The target is a DUF1993 domain-containing protein: MASLYDMSVPIYTQALKNTLAFLKKGEAWCKDNGHPVEKLLEGKLAEDMKPLPFQICTISNTAKLTCVRIAGTENDPWEDNETTFEQLYERITKTIKFLEKVKPEDFAGKEQSQVVMKTGVGDFKFTGLSYLQSFALPNFFFHEMAAYAILRNQGVPIGKFDYLGSAGQDAEKVQTS

The starting design is a 75-residue minibinder: SDLSRDELRAELIRRLRELREKNADRAAEELDGPVEPITDAMIERAVDAVIDDPSLDDEQKFVAAAFVTALLQMQ

The site on the target has two parts. A strand segment from Met117 to Phe126 offers hydrophobic side chains and the accessible backbone around Gly120, Val121 and Gly122. Beside it, helices and loops present Phe54, Leu65 and Phe135 among polar residues such as Asp48, Lys50, Thr62 and Arg69. The binder meets this surface with three helices, a long loop and its C-terminal tail.

All structures and outcomes here are computed, and none has been confirmed by experiment. Each mutant is made from the running best, initially the starting design, and compared with it. Mutations always refer to the binder.

True or false: Asn23Tyr with Asp32Glu strengthens binding to the target? True, predicted binding improves. In helix 1, Asn23 touches only target Gly120, whereas the tyrosine extends over Val121 and Gly122 too. In the loop, Asp32 rests against target Leu65; the longer glutamate also reaches Phe135, hydrogen-bonds to Thr62 and Tyr131, and forms a salt bridge with Arg69. Either mutation could account for the gain, and both enter the running best.

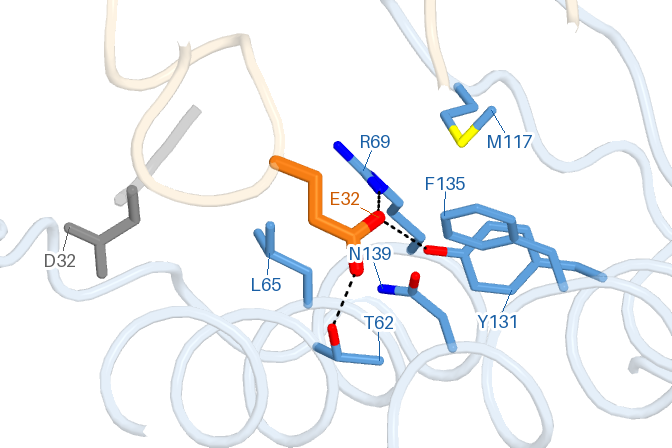
Asp32Glu near target Thr62, Leu65, Arg69, Tyr131 and Phe135, with the old side chain in gray (overlaid on the new pose), the new one in orange and target residues in blue. The close-ups each come from a single predicted structure, whose polar contacts are dashed; a bond that most other predictions lack is treated as absent in the text.

Could Leu19Val with Tyr23Ser weaken the interaction? Yes, it is predicted to weaken it greatly. Val19, in helix 1, still touches target Val121 as leucine does. Ser23 retains only target Gly120, and binder Arg26 loses its hydrogen bond to the target's Gly122 backbone. Shrinking two neighboring side chains probably leaves this patch poorly covered, and the running best stays.

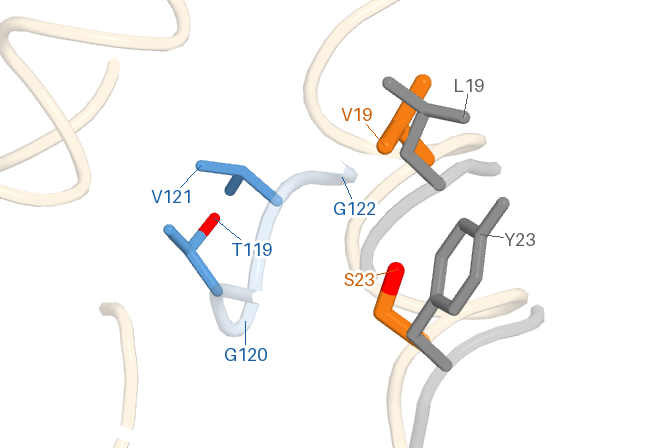
Tyr23Ser and Leu19Val beside target Thr119 through Gly122.

Up, down, or flat: binding after Tyr23His and Arg26Asn? Down, by prediction, so neither is kept. Histidine touches the same target residues as tyrosine. In the loop, however, Arg26 has a salt bridge to target Asp123 and hydrogen bonds to the backbone of Thr119 and Gly122, while asparagine only grazes the strand. Those losses, the smaller ring at 23, or both may be responsible.

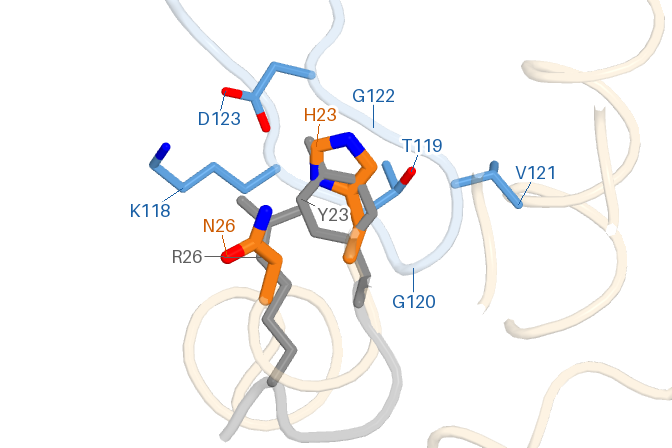
Tyr23His and Arg26Asn along target Lys118 through Asp123.

True or false: Glu36Met with Arg45Lys strengthens binding? False; modelled binding is essentially unchanged, and the mutant is set aside. Met36, in the loop, stays against target Lys50 but gives up glutamate's salt bridge to it. In helix 2, Lys45 preserves arginine's pairing with target Asp48. The bridge to Lys50 may be worth little, as is common where water competes for the charges.

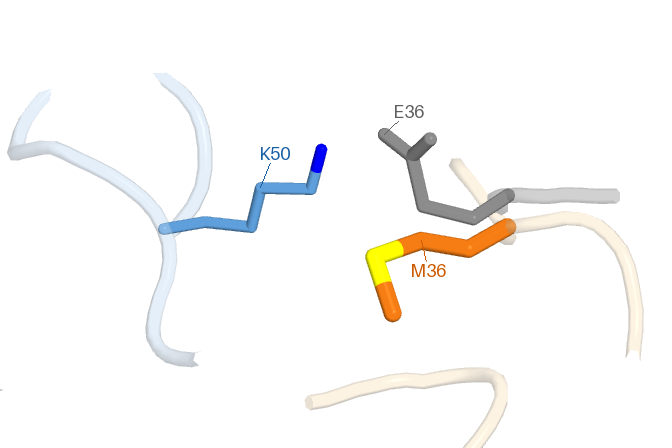
Glu36Met next to target Lys50.

Could Tyr23Asn with Asp25Gly weaken the interaction? Yes, weaker binding is expected, and the running best stands. Asn23 keeps target Gly120 but lets go of Val121 and Gly122, and binder Arg26 again loses its bond to Gly122. Loop position 25 has no lasting target contact in either form. That points toward the missing ring, although glycine could also loosen the loop.

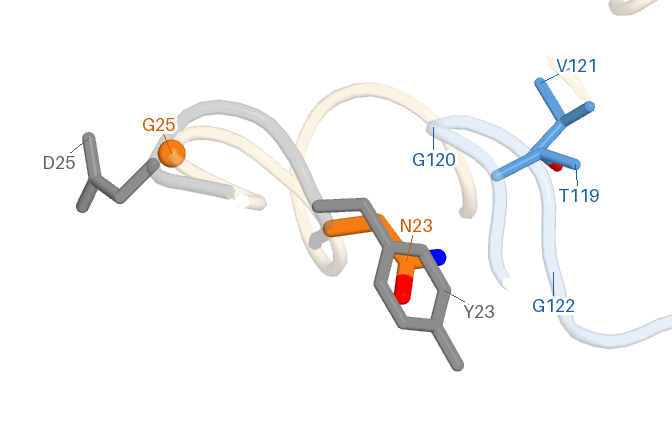
Tyr23Asn and Asp25Gly, with target Thr119 through Gly122.

Is binding up, down, or flat after Tyr23Trp and Ala66Lys? Down in the prediction, so both are dropped. Tryptophan holds target Val121 and Gly122 but loses Gly120. In helix 3, Lys66 adds target Val121 to alanine's contact with Phe124, while binder Phe67 comes away from target Met117. A charge in this hydrophobic patch may be costly, or the larger ring may fit less well.

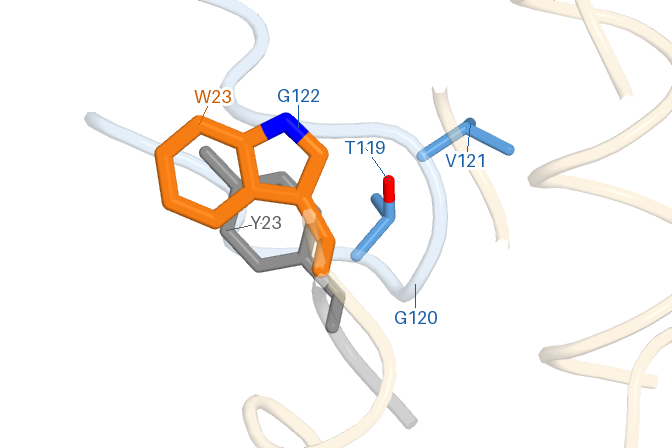
Tyr23Trp beside target Gly120, Val121 and Gly122.

True or false: Arg26Asn with Glu32Asp strengthens binding? False; computed binding is about the same, and the running best is unchanged. Asn26 loses the links to target Asp123 and Gly122 but keeps a hydrogen bond to the Thr119 backbone. Asp32 gives up target Tyr131 and Leu65 while retaining Thr62, Arg69 and Phe135. The shorter side chains seem to preserve enough, though opposing effects could be cancelling.

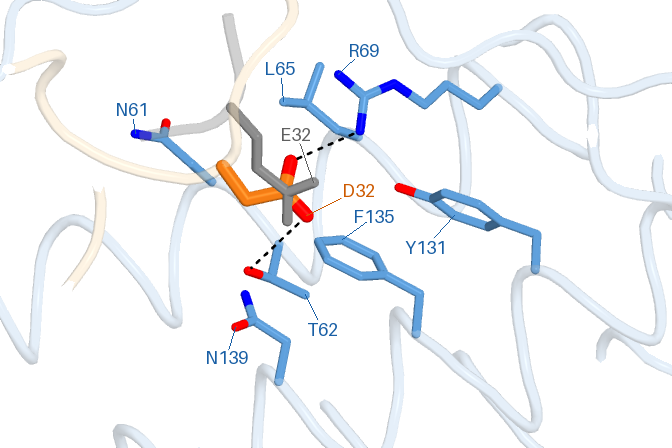
Glu32Asp among target Thr62, Leu65, Arg69, Tyr131 and Phe135.

Could Glu29Gly with Glu32Asp weaken the interaction? Unlikely; it is predicted to strengthen it. Glu29 leans on target Pro77, whereas Gly29 makes a backbone hydrogen bond to target Asn75. Asp32 again keeps target Thr62, Arg69 and Phe135, and now adds a backbone hydrogen bond to Asn61. Glycine's flexibility may let the loop settle more closely, but its effect is not isolated. Both mutations join the running best, restoring the original residue at 32.

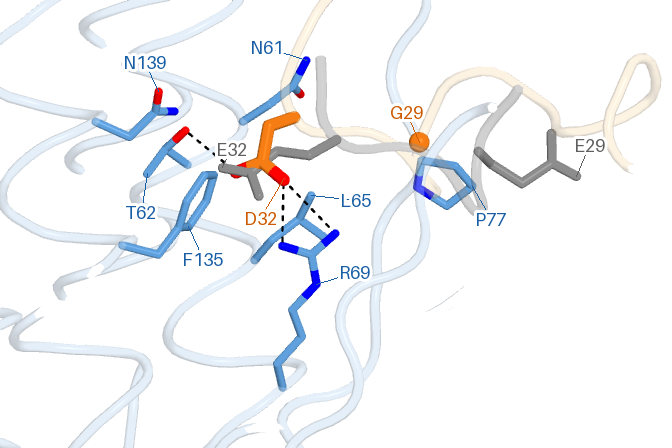
Glu32Asp and Glu29Gly with target Asn61, Thr62, Arg69, Pro77 and Phe135.

Up, down, or flat: binding after Glu36Phe and Phe67Val? Far down, as modelled, and neither is retained. Phe67, in helix 3, spans target Met117, Phe124 and Phe126; valine reaches only Phe124. Phe36 still touches target Lys50 but loses the salt bridge and the contact with Phe54, and several loop hydrogen bonds disappear. Since the Met36 mutant tolerates losing that bridge, the underfilled hydrophobic cluster is the likelier cause.

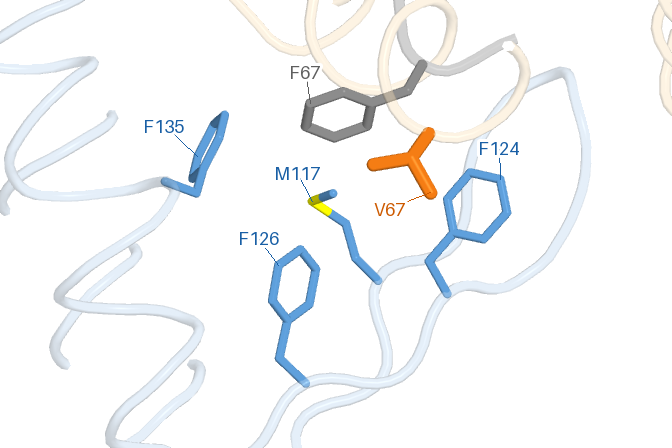
Phe67Val facing target Met117, Phe124, Phe126 and Phe135.

True or false: Tyr23Ser with Gly33Phe strengthens binding? False; predicted binding gets much weaker, so the mutant is discarded. Ser23 touches target Gly120 instead of Val121 and Gly122. Phe33, like the loop glycine it replaces, only brushes target Phe54 and Asp80. Hydrogen bonds from binder Arg26 to target Gly122 and from binder Asp32 to target Asn61 are lost. The missing tyrosine probably matters, and bulk at 33 may add strain.

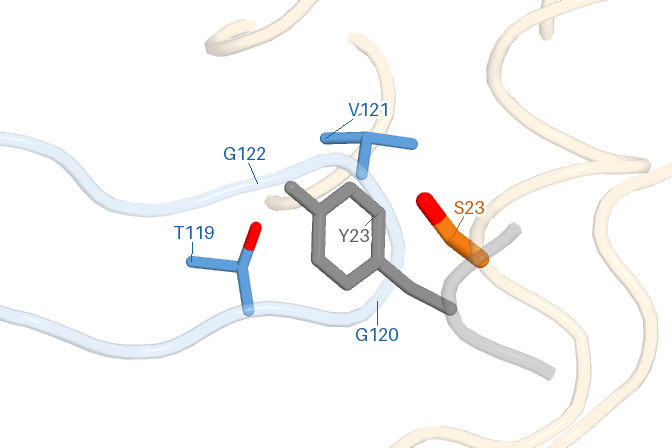
Tyr23Ser near target Thr119 through Gly122.

Could Ala28Val with Val63Ala weaken the interaction? Unlikely; it is expected to stay similar, and neither mutation is carried forward. Loop position 28 only skims target Pro77 and Trp78, plus Glu79 once it is valine. Position 63, in helix 3, is at the fringe of target Phe124 either way. Modest size changes at such marginal positions plausibly count for little.

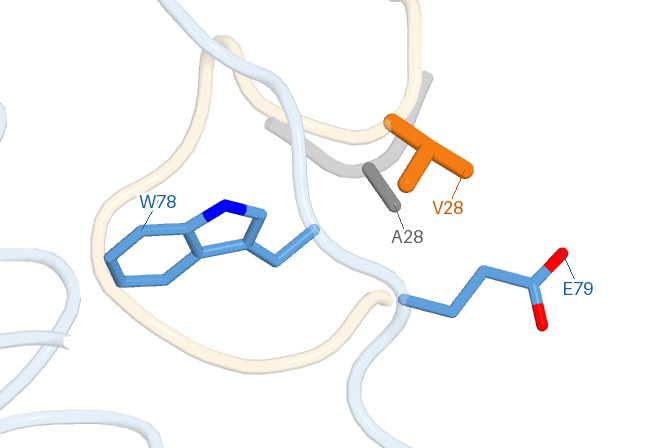
Ala28Val near target Trp78 and Glu79.

Does binding go up, go down, or stay flat after Tyr23Ser and Gln75Ser? Sharply down, by prediction, leaving the running best in place. Ser23 touches target Gly120 and hydrogen-bonds to the Gly122 backbone, but loses Val121. At the tail, Ser75 keeps glutamine's backbone bond with target Lys50 while losing Met49 and Gln55. The new hydrogen bond apparently cannot offset the combined losses.

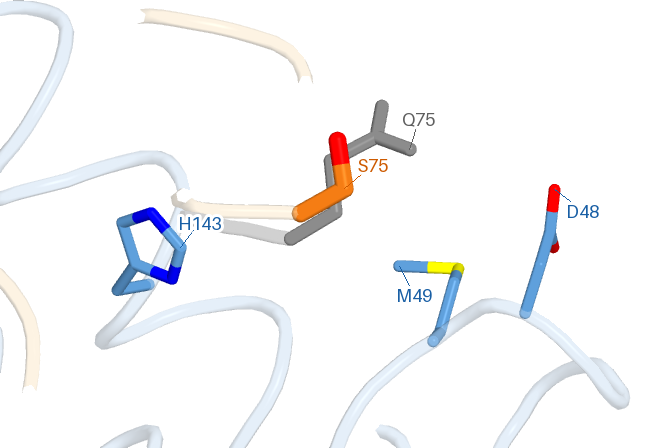
Gln75Ser with target Asp48, Met49 and His143.

True or false: Ala66Phe with Leu71Met strengthens binding? False; computed binding is far weaker, and both are rejected. These helix 3 positions gain contact: Phe66 adds target Val121 and Gly122 to Phe124, and Met71 settles against Phe135, which leucine scarcely reaches. Yet binder Phe67 loses target Met117 and Phe126, and binder Gly29 loses its bond to target Asn75. The added bulk may lever Phe67 out of its seat.

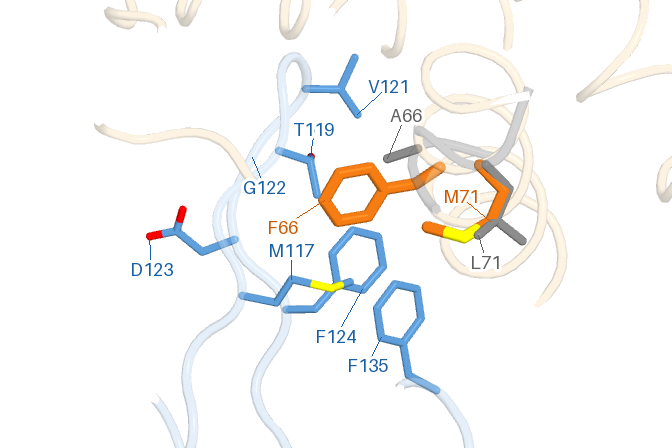
Ala66Phe and Leu71Met with target Met117, Val121, Gly122, Phe124 and Phe135.

Could Gly33Ser with Ser55Glu weaken the interaction? Unlikely; the prediction is stronger binding, and this mutant becomes the running best. Ser33 rests against target Phe54 and Thr58, which glycine hardly touches. Binder position 55, in a loop, has no consistent target contact before or after. Serine may fill a gap too small for phenylalanine, though an indirect contribution from Glu55 cannot be excluded.

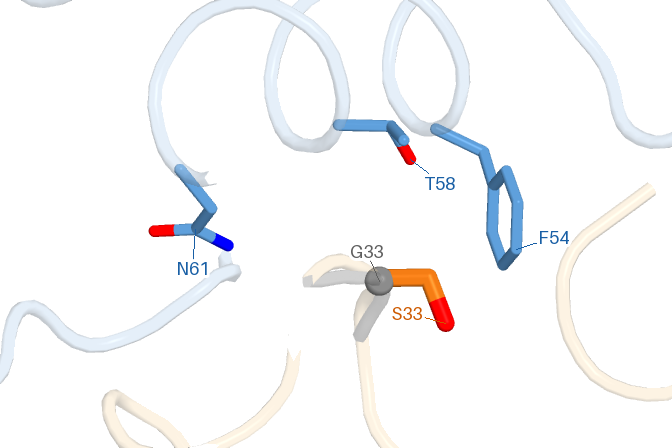
Gly33Ser beside target Phe54, Thr58 and Asn61.

Up, down, or flat: binding after Glu30Asp and Phe67Ile? Down by a large predicted margin, so the running best holds. In the loop, Asp30 keeps the backbone hydrogen bond to target Arg69 and adds contact with Lys118. Ile67, like valine, retains target Phe124 but loses Met117 and Phe126. A branched aliphatic side chain appears unable to replace the broad ring.

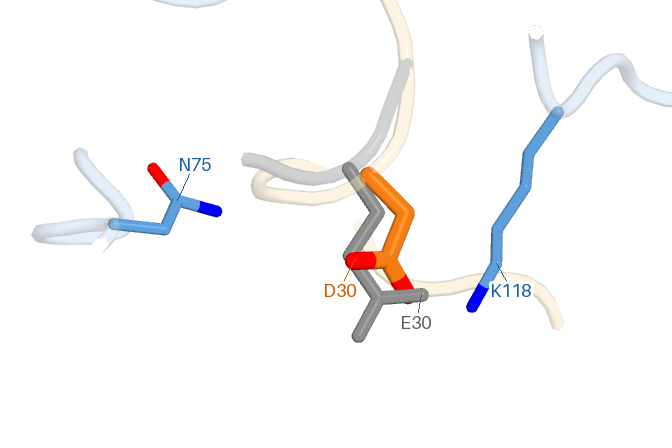
Glu30Asp with target Asn75 and Lys118.

The best design overall carries Asn23Tyr, Glu29Gly, Gly33Ser and Ser55Glu. It is predicted to bind far better than the start, and its interface is modelled with confidence.

Its sequence is: SDLSRDELRAELIRRLRELREKYADRAAGELDSPVEPITDAMIERAVDAVIDDPELDDEQKFVAAAFVTALLQMQ

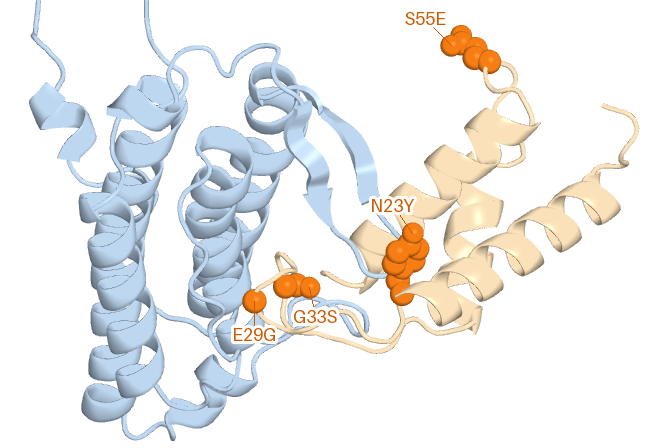
The final complex, with the target in pale blue, the binder in pale orange and side chains that differ from the start as orange spheres.

Because the mutations come in pairs, lessons about single positions are inferences. The predictions favor two aromatic anchors on the binder: Tyr23 over target Val121 and Gly122, and Phe67 against target Met117, Phe124 and Phe126. In the loop they favor Gly29, a small side chain such as serine at 33, and an acid at 32 facing target Thr62 and Arg69. The best design also keeps Arg26 along the target strand and Gln75 near target Met49 and Lys50, while binder positions 28, 36, 45 and 63 tolerate some change. The predictions disfavor small polar residues at 23, branched aliphatic residues at 67, and bulk or charge in place of Ala66, where new contacts seem to come at the expense of the neighboring anchor.